# Minibinder design against an Asp23/Gls24 family protein

The target is an Asp23/Gls24 family envelope stress response protein from Actinomycetes, possibly a single domain of it. Its site is mostly helical, with exposed nonpolar side chains beside a group of arginines and several acidic residues.

Target sequence: MAVEQTPDPLERATIALRDETETGWVEVSQSVMDRVRTLVTPASAVISFTADGRAERDARGSVVRVSGRILAPRLRDAVDTPDRAADSVDIEVDDDRCTAIRIALVCRYGLDLQAEGRAARTAAAAVVHELLGHDPDFDPERDIAIDVVDVVDGDPHTE

Starting binder, 65 residues: QNYYEQLFIEYIFKEAKRLIKKGYKKYGGDENFKKRMKEQFKEIAEYLEEVGLPADEDLFPYLLN

Predicted structure:
């Protein structure tokens, strides 16, 4: 016979529910802090170009670079709507040039997903144009990949 | 300089809010959702200060609603 008294059924259910909730929130808190640390980690700087396709230079003749700390949030803001959310934004950099952008979307159920993907690409391309100018080796139609990774019934920003 | 830094810090708190909202939906509603978010924002602000990005938990008070 067990020496230790077993809690009654209601008490056991309450303890189990509480433990499960607290473990979940510890994991959420850790996930939040991990994400924050990742965002704060110095990002690669990306060369900015003039409209003529030459590397942009400042008054001292140095090549102008744009931090990923600026580019990624602007890309997310540009593609987010009430009906779709960027789940991830990945910027590929090689030789200090942006070579690809991949954006994973979560969309609300019932949308035309191809139209949503096209709209998101157009919005992302506008950000690239504004911040990075015209890189002659970067083609938004080729190099910005939009992938709808989930479709949800509720709010795509929370699911 | 300060404009872009504030946009970045705001993005961080928006990301935190998004993840907290997912936790709220996944692990069951917590009547203290706003309290949990404020506590998390305080921890984020403390970390940002340590790494040279000045912030308070209520720097963007509209996010705490």
């Amino acid at each position: 016979m067990a020496v230790e008294q077993t809690p009654d059924p209601l008490e056991r259910a309450t303890i189990a529910l509480r433990d499960e909730t607290e473990t979940g929130w510890v994991e959420v808190s850790q996930s939040v802090m991990d994400r924050v640390r990742t965002l704060v980690t110095p990002a690669s700087a990306v060369i900015s170009f003039t409209a003529d396709g030459r590397a942009e230079r400042d008054a001292r003749g140095s090549v102008v670079r744009v931090s990923g700390r600026i580019l990624a949030p602007r890309l997310r803001d540009a593609v987010d709507t009430p009906d779709r959310a960027a789940d991830s934004v990945d910027i590929e950099v090689d030789d200090d040039r942006c070579t690809a952008i991949r954006i994973a979307l979560v969309c609300r159920y019932g949308l035309d997903l191809q139209a949503e993907g096209r709209a998101a690409r157009t919005a992302a391309a506008a950000v690239v144009h504004e911040l990075l100018g015209h890189d002659p080796d970067f083609d938004p139609e080729r190099d910005i990949a939009i992938d709808v990774v989930d479709v949800v019934d509720g709010d795509p920003h929370t699911e | 300089q300060n404009y872009y830094e504030q946009l970045f810090i705001e993005y961080i708190f928006k990301e935190a809010k998004r993840l907290i909202k997912k936790g709220y939906k996944k692990y069951g509603g917590d009547e203290n959702f706003k309290k949990r978010m404020k506590e998390q924002f305080k921890e984020i602000a403390e970390y940002l200060e340590e790494v040279g990005l000045p912030a308070d938990e209520d720097l963007f008070p509209y996010l705490l609603n």

Binder helix 1 runs from target Ile70, past target Leu39, Arg76 and Arg35, to target Trp25. Helix 2 follows the target from Trp25 to Val40. Below, residues belong to the binder unless identified as the target's.

All structures and changes in binding are computed predictions, unconfirmed by measurement. Each trial makes substitutions in the baseline, the best design so far, and is compared with it.

## The start of helix 1 and the target's arginines

Trial 1. When introduced into the starting binder, Phe8Glu + Arg36Ile is predicted to impair binding severely. In the baseline, Phe8 rests against target Leu39 and Arg69, while Arg36 on helix 2 pairs with target Glu22 and touches target Trp25. The variant cannot be placed reliably on the target. Burying a carboxylate beside a leucine is plausibly costly, though the two substitutions are not separated. Neither is kept.

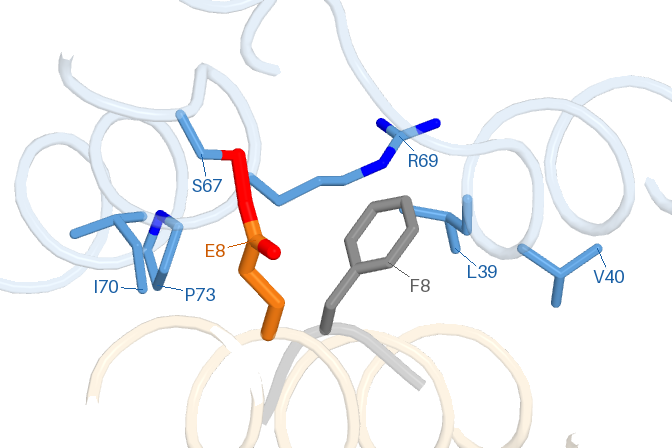
Phe8Glu near target Leu39, Arg69 and Pro73, with the old side chain gray, the new one orange and target residues blue. In every panel, a dashed line is a polar contact in that particular model; a bond that most other predictions lack is treated as absent in the text.

Trial 2. Tyr4Asp + Asn32Glu is a predicted improvement on the baseline. Asp4 retains the tyrosine's contact with target Ile70 and adds a salt bridge to target Arg74, which Leu7 now also reaches. On helix 2, Asn32 has no stable partner, and its replacement sits near the like charge of target Glu22. The new salt bridge is therefore the likelier explanation, although it is not isolated. Both substitutions enter the baseline.

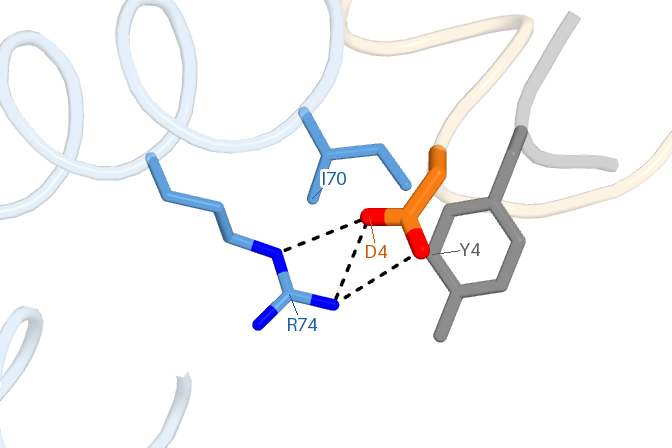
Tyr4Asp beside target Ile70 and Arg74.

Trial 3. The Asp4Tyr + Lys22Arg + Gln40Glu variant shows reduced binding in the prediction. Restoring tyrosine removes the salt bridge to target Arg74, and Leu7 loses that arginine too. Arg22 preserves the pairing with target Asp87, and Glu40 preserves the contacts with target Ser29 and Val32, so suspicion falls mainly on position 4. The baseline stands.

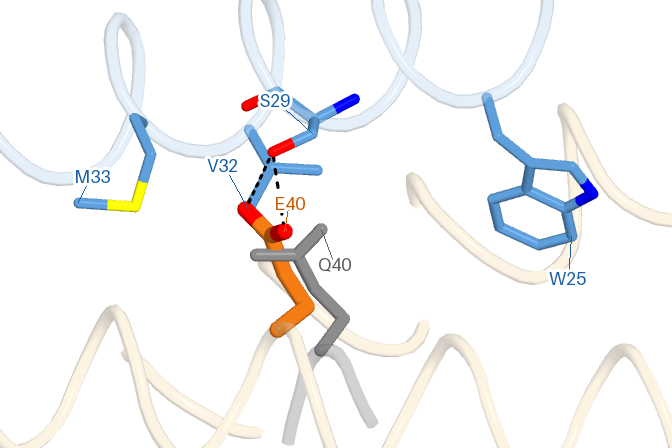
Gln40Glu among target Trp25, Ser29, Val32 and Met33.

Trial 4. Predicted binding with Phe8Ser + Tyr11Arg + Lys14Phe worsens sharply. The two original rings together cover target Leu39, Arg69, Ala72, Pro73 and Arg76. Ser8 only grazes target Arg69, Arg11 brings positive charge close to target Arg76, and Phe14 exchanges a marginal contact with that arginine for one with target His157. Lost nonpolar packing and charge repulsion probably both contribute. The variant is dropped.

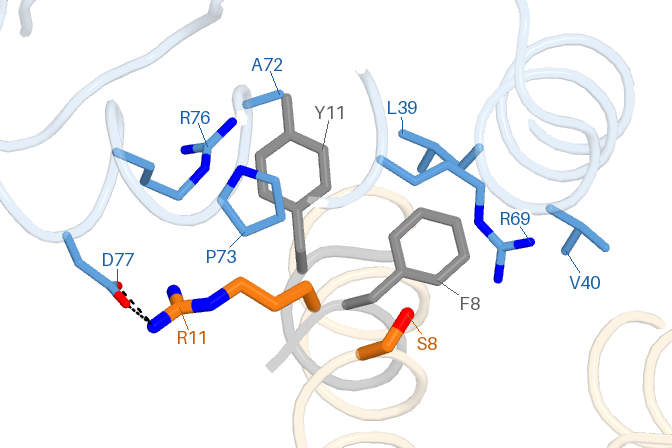
Tyr11Arg and Phe8Ser with target Leu39, Arg69, Pro73 and Arg76.

Trial 5. Relative to the baseline, Tyr3Asp + Arg18His lowers predicted affinity. Tyr3 lies against target Arg74, whereas Asp3 finds no lasting partner, so an acid near an arginine does not guarantee a salt bridge. His18 still touches and hydrogen-bonds to target Asp87 but lacks the ionic pairing that Arg18 makes there. Either loss could matter, and neither substitution is retained.

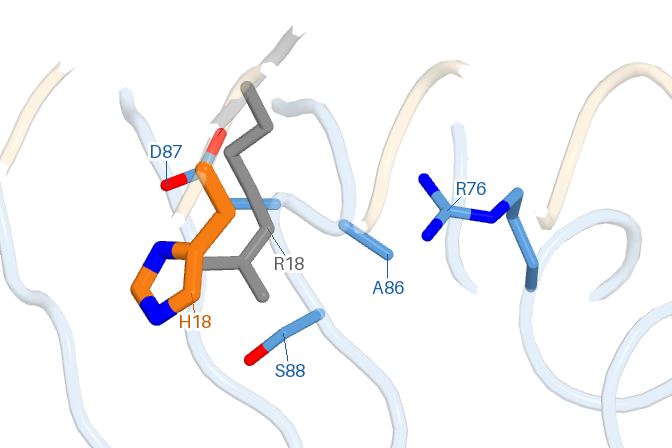
Arg18His near target Arg76, Ala86, Asp87 and Ser88.

## Both helices along the target's nonpolar face

Trial 6. If tested, Phe8Asp + Gly23Ile + Tyr47Leu is expected to come out far behind the baseline. Phe8 normally meets target Leu39, Arg69 and Pro73, Gly23 just brushes target Val28, and Tyr47 spans target Met33, Val36, Arg37 and Val40. No dependable bound arrangement emerges for the variant. Removing a broad ring from each helix may strip away too much packing, and isoleucine may crowd the glycine's position. The baseline stays.

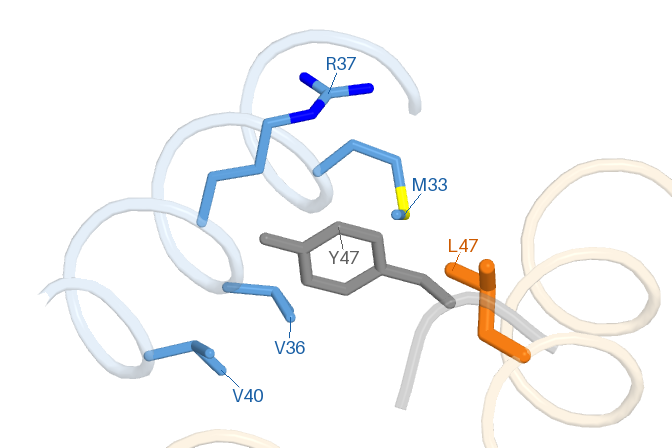
Tyr47Leu, laid onto the earlier design's pose, with target Met33, Val36, Arg37 and Val40.

Trial 7. Introducing Lys22Arg + Gln40Asp has essentially no effect on predicted binding. Position 22 loses its salt bridge to target Asp87. The shorter Asp40 still hydrogen-bonds to target Ser29 but no longer reaches target Val32. New hydrogen bonds, from Tyr3 to target Asp77 and from Lys21 to the backbone of target Glu159, may compensate, or the lost contacts may be worth little. The pair is not carried forward.

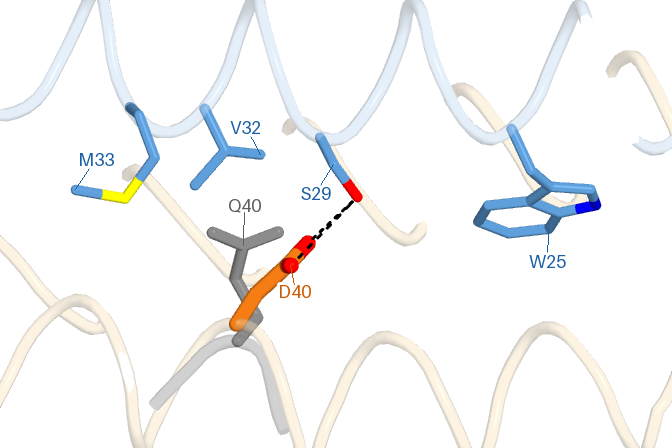
Gln40Asp with target Trp25, Ser29, Val32 and Met33.

Trial 8. Glu15Pro + Arg36Ile is a large predicted regression from the baseline. Glu15 bridges target Arg35 and Arg76 and lies against target Leu39, while Arg36 engages target Glu22 and Trp25. The modelled complex is too uncertain to assign new contacts. Proline removes the charge and lacks the backbone NH needed in mid-helix, making it the likelier cause, though Ile36 may contribute. Both are discarded.

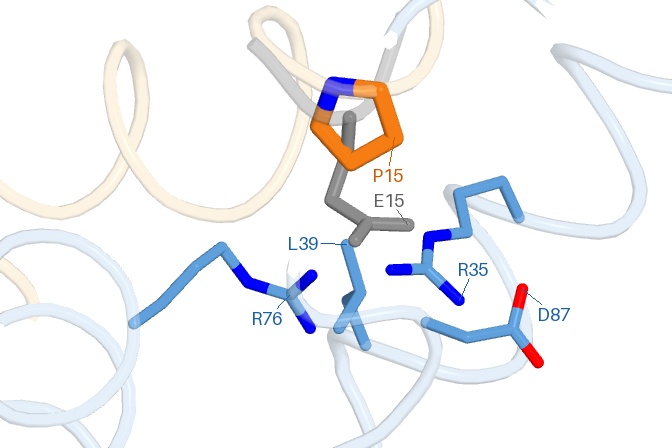
Glu15Pro near target Arg35, Leu39 and Arg76.

## Helix 1 from end to end

Trial 9. The Asp4Tyr + Lys22Arg variant shows weaker computed binding. Tyr4 holds neither target Ile70 nor target Arg74, and Leu7 and Phe8 lose target Arg74 and Pro73, respectively. Arg22 maintains the bridge to target Asp87. Since Lys22Arg also appears in the neutral trial 7, losing Asp4 is the more probable cause. The baseline is unchanged.

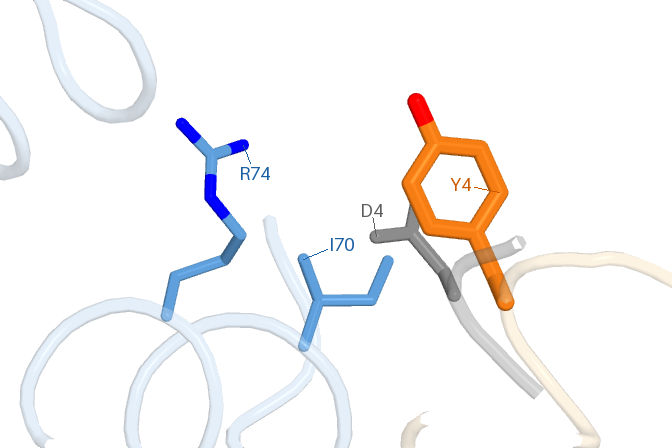
Asp4Tyr beside target Ile70 and Arg74.

Trial 10. Modelled binding with Asp4Ile + Tyr11Asp + Tyr24Val worsens. Ile4 still touches target Ile70 but cannot form the salt bridge to target Arg74. Asp11 gains a bridge to target Arg76 while giving up the ring's contacts with target Leu39 and Ala72. Val24 stays on target Trp25 and adds target Val28. The gains apparently fail to repay the losses, and the set is dropped.

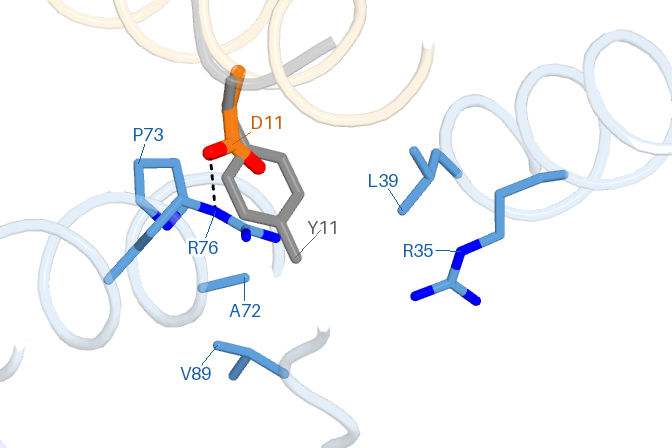
Tyr11Asp with target Leu39, Ala72, Pro73 and Arg76.

Trial 11. Against the baseline, Asp4Lys + Lys21Arg + Tyr24Asp greatly lowers predicted affinity. Lys4 remains on target Ile70 but has the wrong charge to pair with target Arg74. Arg21 touches target Thr158 without the lysine's hydrogen bond to its backbone, and Asp24 sets a carboxylate against target Trp25 in place of a ring. All three could weaken the fit, and none is kept.

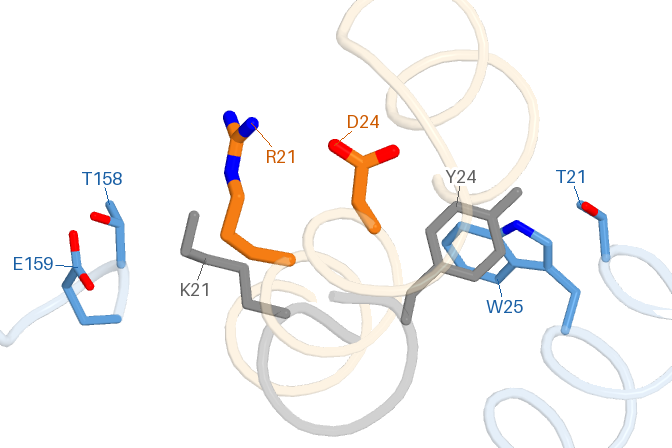
Lys21Arg and Tyr24Asp near target Trp25, Thr158 and Glu159.

Trial 12. In a test, Phe8Ser + Glu43Asp would be expected to fall far behind the baseline. Serine maintains none of the ring's contacts with target Leu39, Arg69 and Pro73, and shortening the acid at position 43 leaves it scarcely reaching target Met33. Every variant that replaces Phe8 fares very poorly, which suggests an anchoring role, although other substitutions always accompany it. The baseline remains.

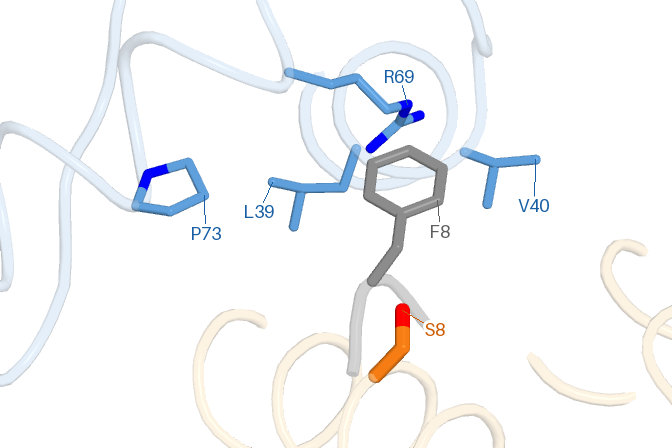
Phe8Ser with target Leu39, Val40, Arg69 and Pro73.

## Around target Val32 and Arg76

Trial 13. When introduced into the baseline, Gln1Ser + Leu19Ile + Arg36Gln improves predicted binding. Ile19 keeps the leucine's contacts with target Val32 and Arg35 and adds target Ser31. Nearby, Ile20 gains target Val32 and Lys25 pairs with target Asp150. Gln36 stays against target Trp25 without the bridge to target Glu22, and position 1 has no stable contact before or after. A closer fit of the beta-branched isoleucine is plausible, but credit cannot be assigned. All three enter the baseline.

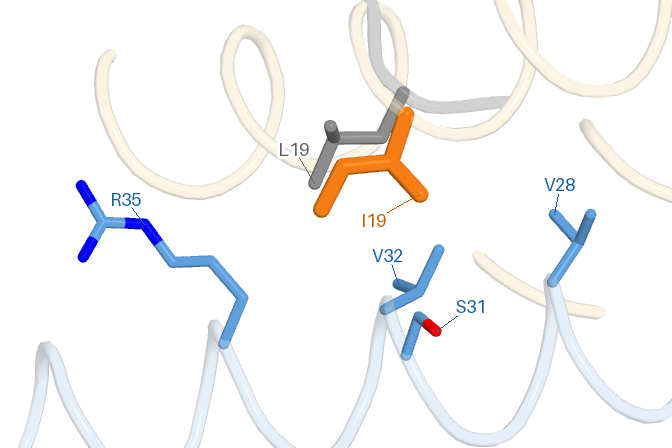
Leu19Ile among target Val28, Ser31, Val32 and Arg35.

Trial 14. Ile12Thr + Ile19Glu is a steep computed regression from the new baseline. Thr12 keeps target Leu39 but trades target Val36 for target Arg35. Glu19 forms a salt bridge with that arginine, yet leaves target Ser31 and Val32 and approaches the like charge of target Asp87. Tyr11 and Glu15 also slip off target Leu39. Polar side chains seem to disturb this nonpolar center more than a salt bridge can offset. Neither is adopted.

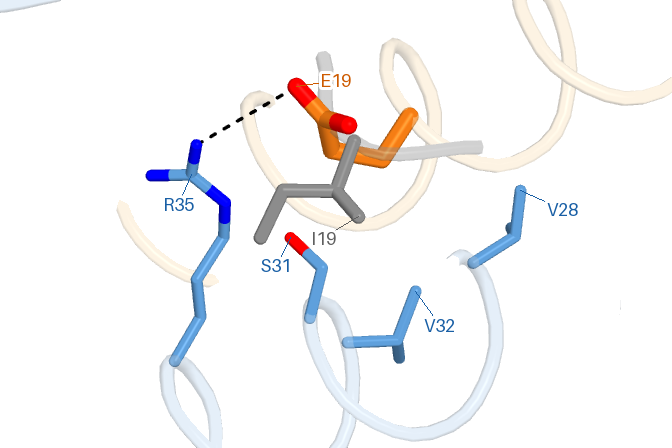
Ile19Glu among target Val28, Ser31, Val32 and Arg35.

Trial 15. The Phe33Ile + Gln40Asp + Tyr62Lys variant shows roughly unchanged predicted binding. Ile33 loses the ring's contact with target Trp25. Asp40 retains the hydrogen bond to target Ser29 but leaves target Val32, which Ile44 now reaches. Loop position 62 has no stable target partner in either form. The lost contacts appear dispensable or compensated, and the baseline stays.

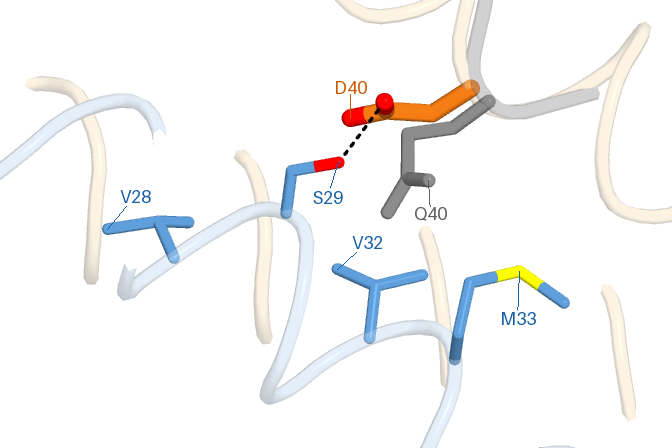
Gln40Asp with target Val28, Ser29, Val32 and Met33.

Trial 16. Computed binding with Lys14Glu + Gln40Asp + Phe60Ile worsens. In this baseline, Lys14 lies along target Arg76 and pairs with target Asp80, and glutamate keeps only the first contact. Asp40 preserves the contacts with target Ser29 and Val32, and loop position 60 remains without a stable partner. Because Gln40Asp occurs in two neutral variants, the charge reversal is the likelier cause, though Phe60Ile could affect the binder's own fold. None is retained.

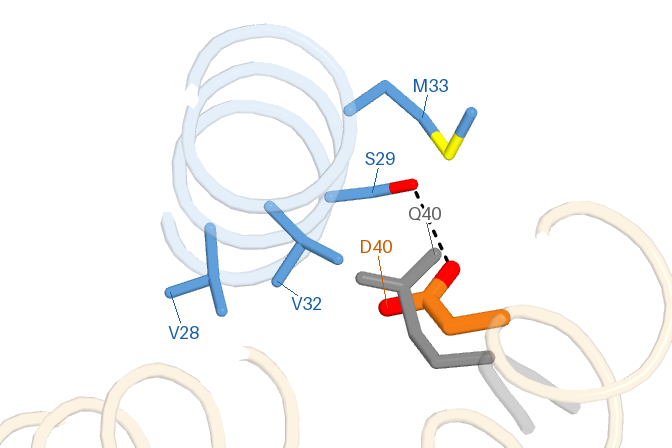
Gln40Asp facing target Ser29, Val32 and Met33.

Trial 17. Compared with the baseline, Lys14Glu + Ile20Met lowers predicted affinity. Met20 touches target Trp25 and Val32 as isoleucine does. Glu14 now bridges to target Arg76, but loses target Asp80 and sits near the like charge of target Asp77, while Asp4 loses its bridge to target Arg74. Together with trial 16, this suggests that the nearby acids make lysine a better match than glutamate. The baseline stands.

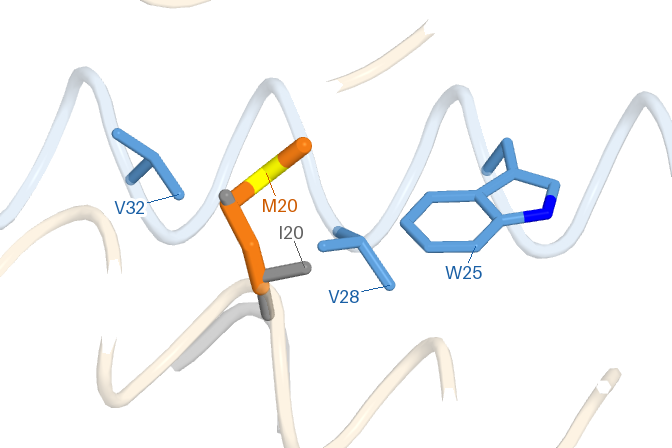
Ile20Met beside target Trp25, Val28 and Val32.

## The whole interface

The best design is that of trial 13, carrying Gln1Ser + Tyr4Asp + Leu19Ile + Asn32Glu + Arg36Gln. It is predicted to bind far better than the starting binder, and its interface is modelled with confidence.

Final sequence: SNYDEQLFIEYIFKEAKRIIKKGYKKYGGDEEFKKQMKEQFKEIAEYLEEVGLPADEDLFPYLLN

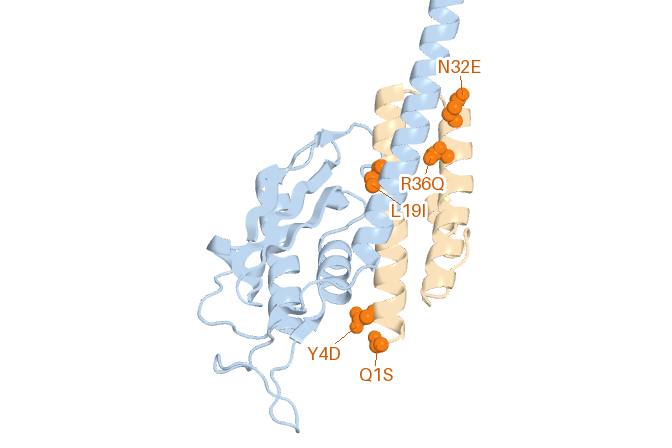
The final complex, with the target pale blue, the binder pale orange and side chains that differ from the start as orange spheres.

The predictions favor a nonpolar center: aromatic rings at binder positions 8 and 11 over target Leu39 and Pro73, and aliphatic side chains at 12 and 19 against target Val36 and Val32. Ile44, Tyr47 and Val51 extend this surface along helix 2. Around it, the favored charges are Asp4 for target Arg74, Glu15 for target Arg35 and Arg76, and Lys14 for target Asp80. Position 40 appears to accept glutamine or aspartate, both of which hydrogen-bond to target Ser29. Because substitutions always come in groups, these preferences are inferences.

The predictions argue against small or charged replacements for the central rings, polar residues at 12 and 19, proline within helix 1, and charge reversal at 4 or 14. They favor adding salt bridges at the edge of the site while keeping the nonpolar packing intact.